# Fitting a minibinder to an MmcQ/YjbR family protein

Our target was a bacterial DNA-binding protein of the MmcQ/YjbR family, possibly one domain of it. The site was a set of strands and nearby loops, where aromatic side chains lay among positively charged ones.

Here is the target sequence: MAHCPPELLDDLGDVLAEVRGWAGIREQKPGVFYVRGQPFFHFHLLKDGRRRGDIKGSRGWVSLDLPRPISATRRHALRRELRTHYREKWGGA

And here is the starting binder, 88 residues long: MSREELLERAAREIASNFKHWVDNSDDEGEAVEDGLEQVVSLADYQGLSPRDLFRYLEEEIGRNYRGYRRAFEYLRREFERYMRRAAQ

Every structure and every verdict on binding came from prediction, and nothing was measured.

The binder's first helix lay against target K56 and W61, and its second ran past target H3, K29, Y34 and G37. A script made each mutant from the best design so far, which I'll call the template. Replacements were always in the binder, and I'll say when a residue is the target's.

## 1. H20N and E30K

H20, in the first helix, rested on target W61, and E30, in the second, on target A2 and H3. With these replacements, the predicted interface became much weaker. The binder could not be placed reliably, so there were no contacts to explain why, and the starting design remained the template.

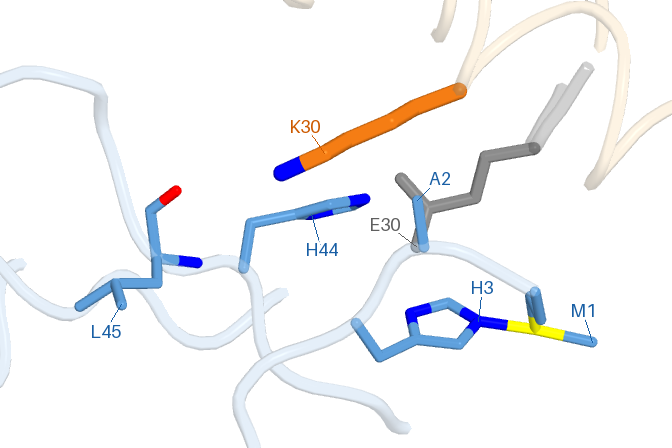
E30K near target A2, H3 and H44, with the old side chain gray, the new one orange and target residues blue. Here and below, any dashes link polar atoms that lie close in one sampled model; a bond that most other predictions lack is treated as absent in the text.

## 2. N17D and D44E

N17, in the first helix, hydrogen-bonded to target K56 and W61, while D44, in the second, grazed target R26. Modelled binding moved upward, and this mutant became the template. D17 kept the bond to target W61 and formed a salt bridge with target K56, whereas E44 had no lasting partner. A negative charge beside lysine was the likelier benefit, though it wasn't tested alone.

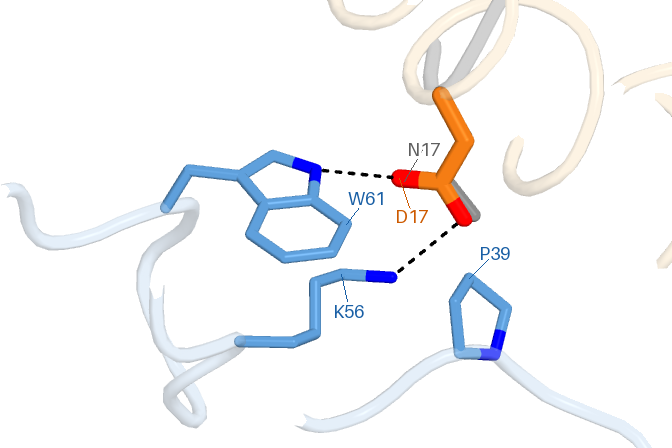
N17D with target P39, K56 and W61.

## 3. E8R and E37I

E8, in the first helix, had no regular contact, and E37, in the second, only brushed target Q28, K29 and Y34. Predicted binding went up, and both replacements were carried forward. R8 stayed out of the interface, but I37 settled against all three target residues. Its branched hydrocarbon probably suited the tyrosine ring and the neighboring side-chain stems.

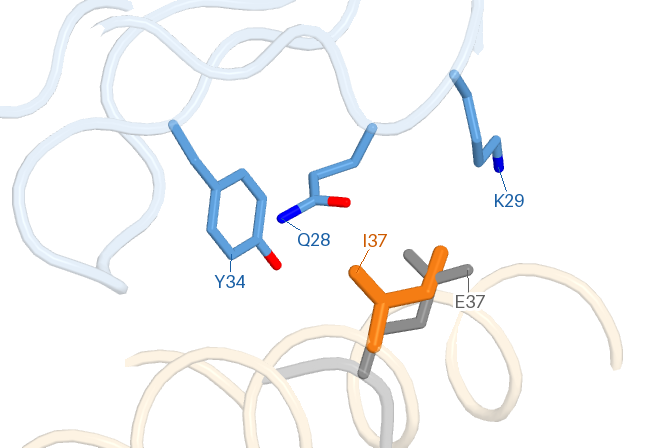
E37I with target Q28, K29 and Y34.

## 4. H20M and Q46Y

H20 hydrogen-bonded to target H42 and lay against target D54 and W61; Q46, in the second helix, had no stable contact. The computed interface became far weaker, so the template stood. M20 retained only target W61, Y46 found no partner, and binder D34 lost target H3 and K29. The lost polar contacts may have mattered, but I can't clear Y46.

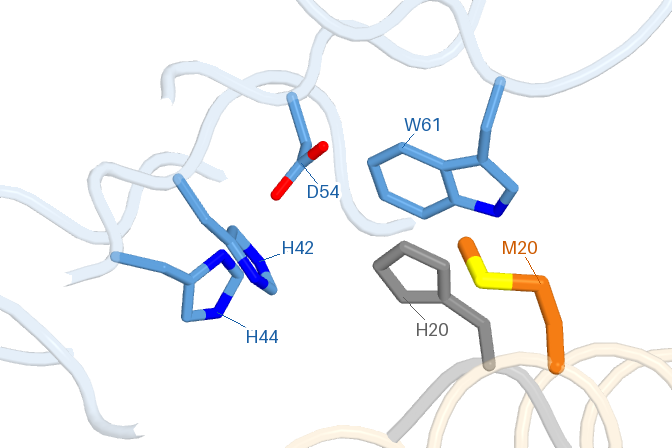
H20M with target H42, D54 and W61.

## 5. S41Q and L42Q

In the second helix, S41 hydrogen-bonded to target Q28 and the backbone of target G37, while L42 covered target G37 and Q38. Per the model, binding moved sharply downward, and the mutant was dropped. Q41 lost the backbone bond, and Q42 merely skimmed the surface. Long polar side chains perhaps fitted poorly this close to a glycine loop.

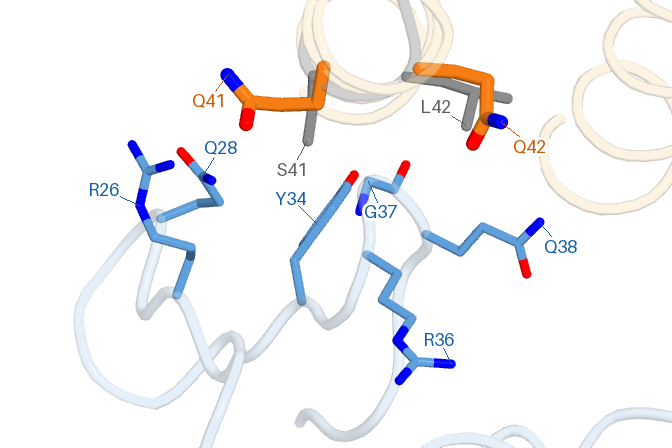
S41Q and L42Q with target Q28, Y34, G37 and Q38.

## 6. I37K and L42M

I37 sat against target Q28, K29 and Y34, and L42 against target G37 and Q38. Expected binding went down a long way, and neither replacement was kept. K37 put a positive charge beside target K29, which lost its salt bridges to binder E33 and D34. Repulsion was a plausible cause, although M42 also let go of target G37.

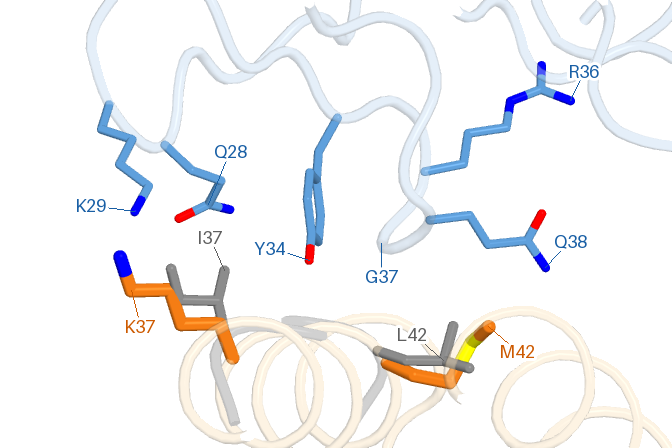
I37K and L42M with target K29, Y34, G37 and Q38.

## 7. D17V and I37V

D17 paired with target K56 and hydrogen-bonded to target W61; I37 touched target Q28, K29 and Y34. With two valines, the predicted interface became weaker, and the template stayed. V17 traded its polar bonds for packing against target P39 and W61, and the shorter V37 no longer reached target K29. Either loss could have contributed.

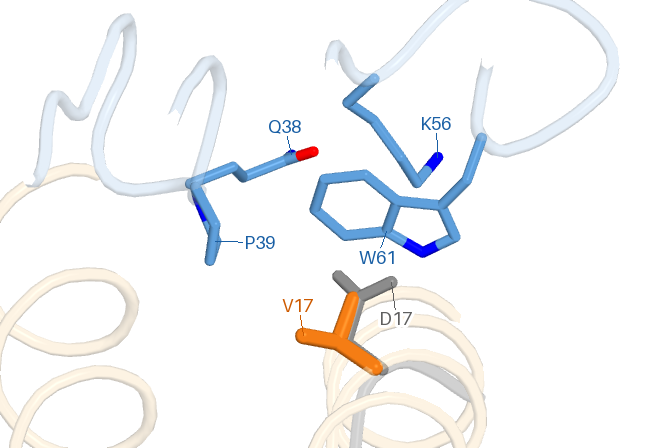
D17V with target P39, K56 and W61.

## 8. Q38F and L42S

The binder's Q38, in the second helix, lay on target Y34 and P39 and hydrogen-bonded to target Y34 and Q38. L42 covered target G37 and Q38. Modelled binding moved downward, and the mutant was set aside. F38 preserved the packing but neither bond, and S42 hardly reached target G37. Both positions seemed to have given up something useful.

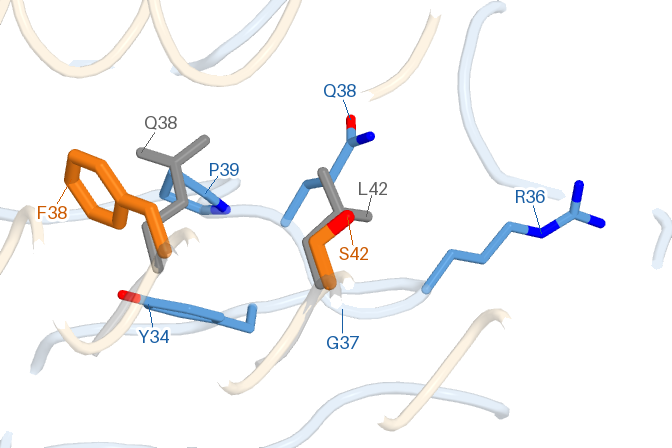
Q38F and L42S with target Y34, G37, Q38 and P39.

## 9. S16E and D34Y

S16, in the first helix, had no lasting contact; D34, in the second, bonded to target H3 and paired with target K29. Predicted binding went down steeply, leaving the template unchanged. E16 found no partner. Y34 kept the bond to target H3 and reached target V32 and H42, but lacked the salt bridge. Its bulk may have shifted the binder, since more distant contacts also disappeared.

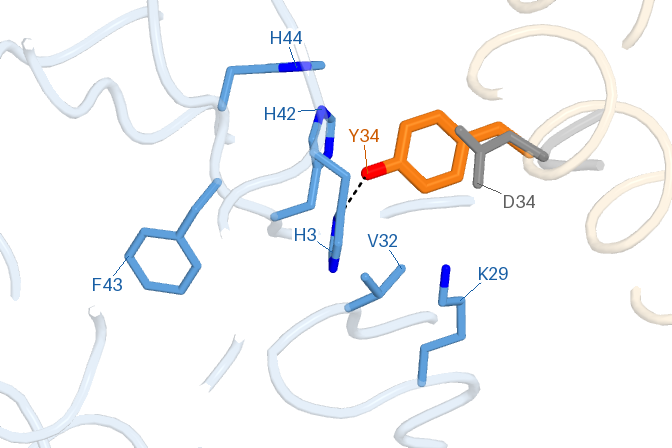
D34Y with target H3, K29, V32 and H42.

## 10. Q38H and A86L

Binder Q38, you'll recall, engaged target Y34, Q38 and P39, while A86 sat outside the interface in the fourth helix. The computed interface became stronger, giving us a new template. H38 preserved the glutamine's packing and hydrogen bonds, and L86 made no regular contact. Binder D17 and W21 gained packing against target W61, but other contacts were lost, so the cause remained unclear.

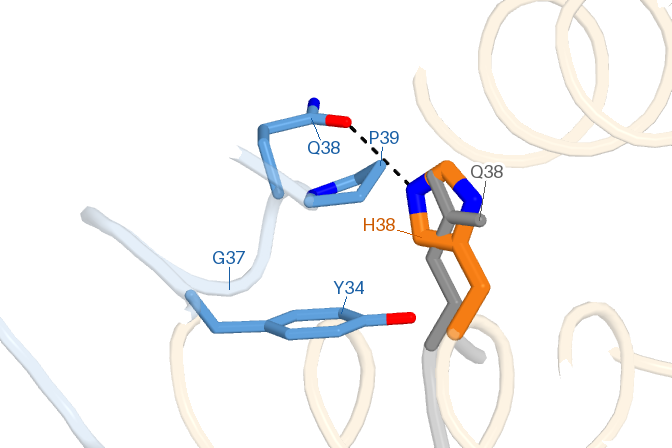
Q38H with target Y34, Q38 and P39.

## 11. H20M and H38F

H20 now rested only on target W61, and H38 engaged target Y34, Q38 and P39. Relative to the template, predicted binding moved downward, and both histidines stayed. M20 touched target D54 and W61, while F38 packed without the hydrogen bonds. Phenylalanine had lost those bonds in mutant 8 too, suggesting that position 38 favored a polar group.

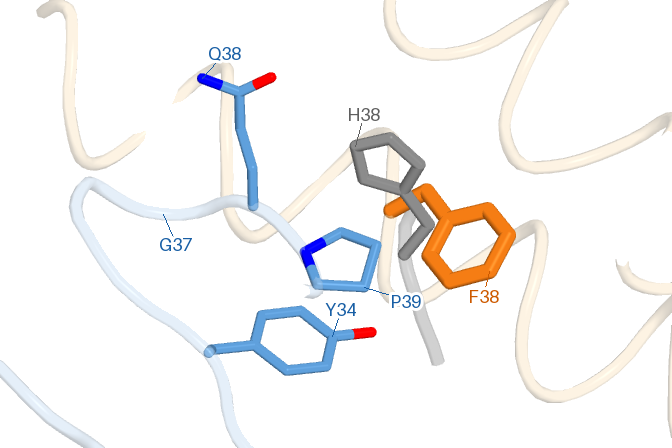
H38F with target Y34, Q38 and P39.

## 12. D26T, E30I and I37S

D26, in the loop between the first two helices, bonded to target K47. E30 touched target M1, A2 and H44, and I37 touched target Q28 and Y34. Modelled binding went far down, and all three replacements were discarded. T26 scarcely met target K47, I30 kept only target A2, and S37 exchanged packing for a hydrogen bond to target Y34. Several losses probably added up.

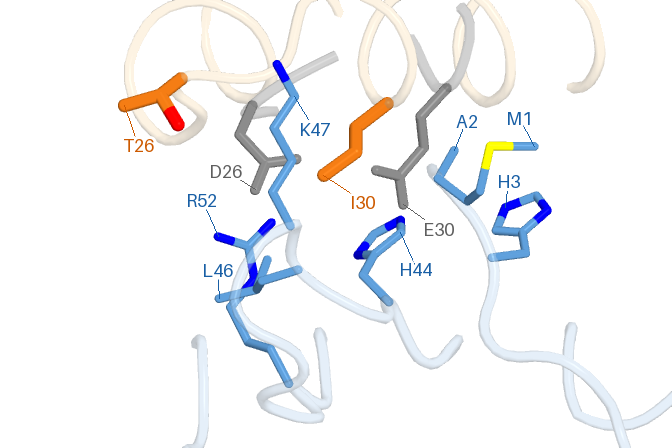
E30I and D26T with target M1, A2, H44 and K47.

## 13. E33L and Y45Q

Along the second helix, E33 touched target H3 and paired with target K29, and Y45 lay over target R36 and G37. The predicted interface became much weaker, so the template held. L33 lost both partners, while Q45 still touched the same loop. The missing salt bridge may have been costly, or glutamine may have covered arginine less well than a ring.

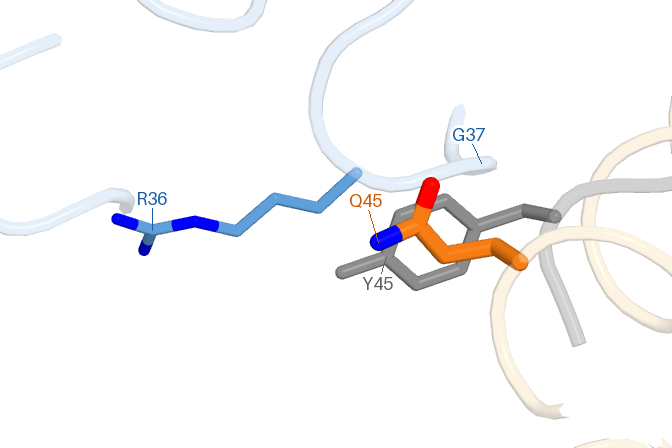
Y45Q with target R36 and G37.

## 14. D34Y, I37D and A87S

D34 bonded to target H3, I37 rested on target Q28 and Y34, and A87, in the fourth helix, had no partner. Computed binding moved steeply downward, and nothing was kept. Binder Y34 retained the bond and S87 stayed free, but D37 only grazed target K29 and Y34. As with the original glutamate, an acid near lysine seemed a poor substitute for packing here.

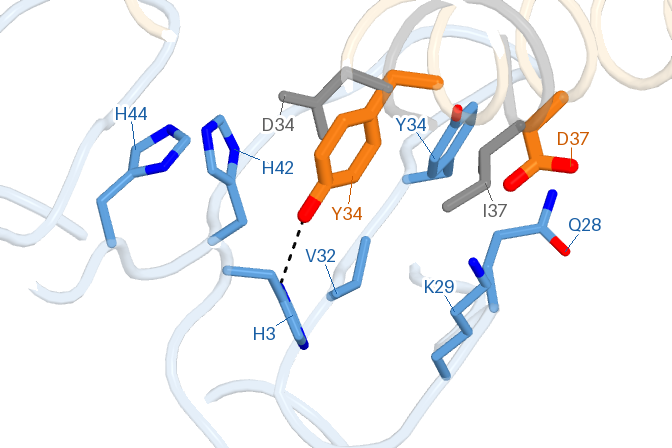
D34Y and I37D with target H3, Q28, K29 and Y34.

## 15. H20M, N24I and S25L

H20 touched target W61. N24, ending the first helix, made a backbone hydrogen bond to target R52, and S25, in the loop, had no stable contact. Predicted binding went up, and this mutant became the template.

M20 stayed on target W61, I24 packed against target M1, and L25 covered target M1, A2 and H3. Binder I24 and D26 also bonded backbone to backbone with target M1, as D26 gave up its bonds to target K47. Since H20M had appeared in two poorer mutants, the new hold on the start of the target chain was the likelier explanation.

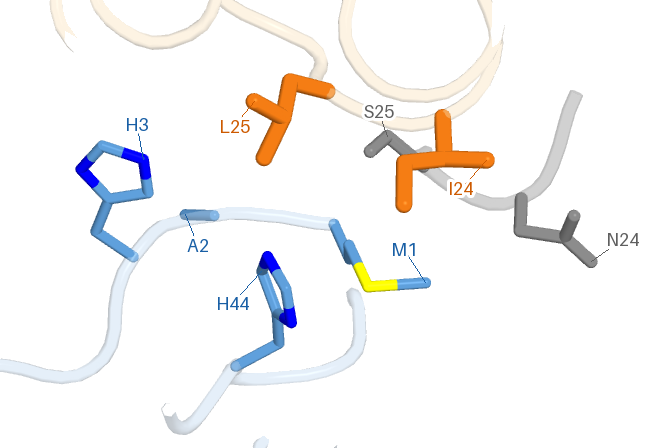
S25L and N24I with target M1, A2 and H3.

## 16. E30N and S41V

E30 hydrogen-bonded to the backbone of target H3, and S41 to target Q28. The modelled interface became weaker, and the template stood. N30 touched only target A2; V41 packed against target Q28, Y34 and G37 but had no hydroxyl to bond with. Binder I24 and L25 also lost target M1, which may have compounded the missing bonds.

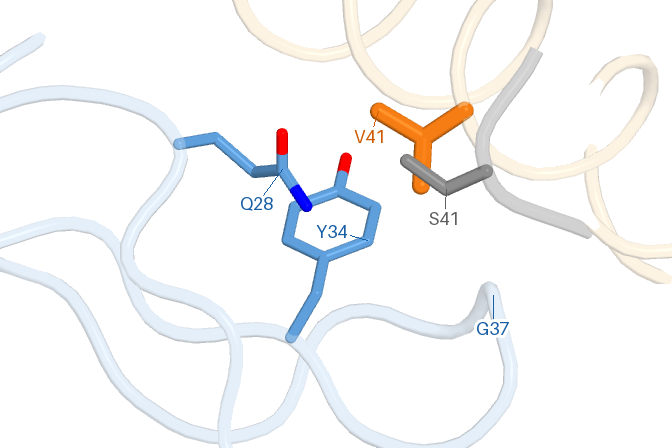
S41V with target Q28, Y34 and G37.

## 17. I37F and L42I

I37 lay on target Q28 and Y34, while L42 covered target G37 and Q38 and shared a backbone bond with that glycine. Per the model, binding moved far downward, and the mutant was dropped. F37 additionally reached target R26, but I42 kept only its packing against target G37. Both replacements were hydrophobic, so shape probably mattered too.

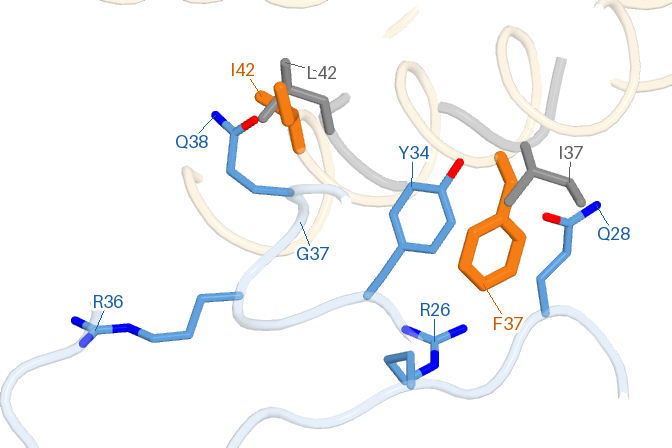
I37F and L42I with target R26, Q28, Y34 and G37.

## 18. I37G and S41D

I37 and S41 both touched target Y34 and Q28, and S41 also met target G37. Expected binding went down sharply, and neither replacement was kept. D41 gained a salt bridge with target R26, while binder G37 made only a backbone bond to target Q28. Removing the side chain's packing, and putting a flexible glycine in a helix, plausibly outweighed the new bonds.

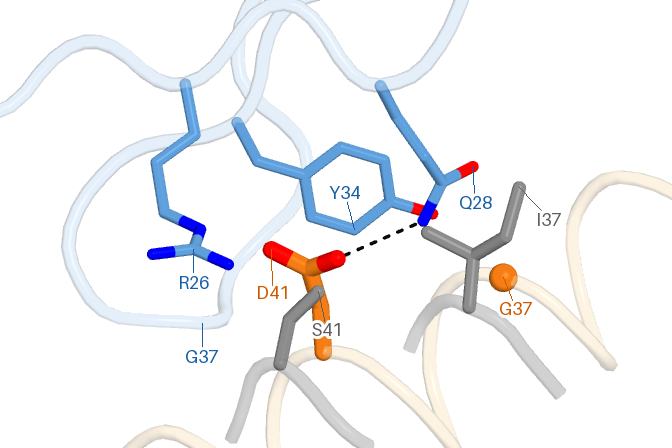
S41D and I37G with target R26, Q28, Y34 and G37.

## What this target wanted

The best design was mutant 15, carrying E8R, N17D, H20M, N24I, S25L, E37I, Q38H, D44E and A86L. Its predicted binding was far better than the starting design's, and its interface was modelled with confidence.

Here is its sequence: MSREELLRRAAREIASDFKMWVDILDDEGEAVEDGLIHVVSLAEYQGLSPRDLFRYLEEEIGRNYRGYRRAFEYLRREFERYMRRLAQ

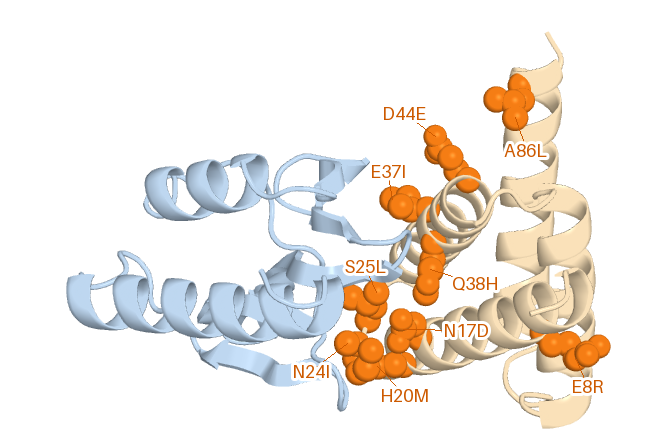
The final complex, with the target pale blue, the binder pale orange and side chains that differ from the start as orange spheres.

Replacements always came in groups, so please take each preference as an inference. In the binder's first helix, the predictions favored aspartate at 17 beside target K56, with M20 and W21 against target W61. They favored hydrophobic side chains at 24 and 25, against the target's first few residues.

Along the second helix, they favored keeping the acids at 30, 33 and 34, near target H3 and K29. Around target Y34, they preferred isoleucine at 37, a hydrogen-bonding histidine at 38 and a small serine at 41, with L42 and Y45 covering the loop at target G37.

The things to avoid, going by the predictions, were a charged, smaller or aromatic residue at 37, tyrosine at 34, phenylalanine at 38, larger side chains at 41, and even close substitutes for leucine at 42.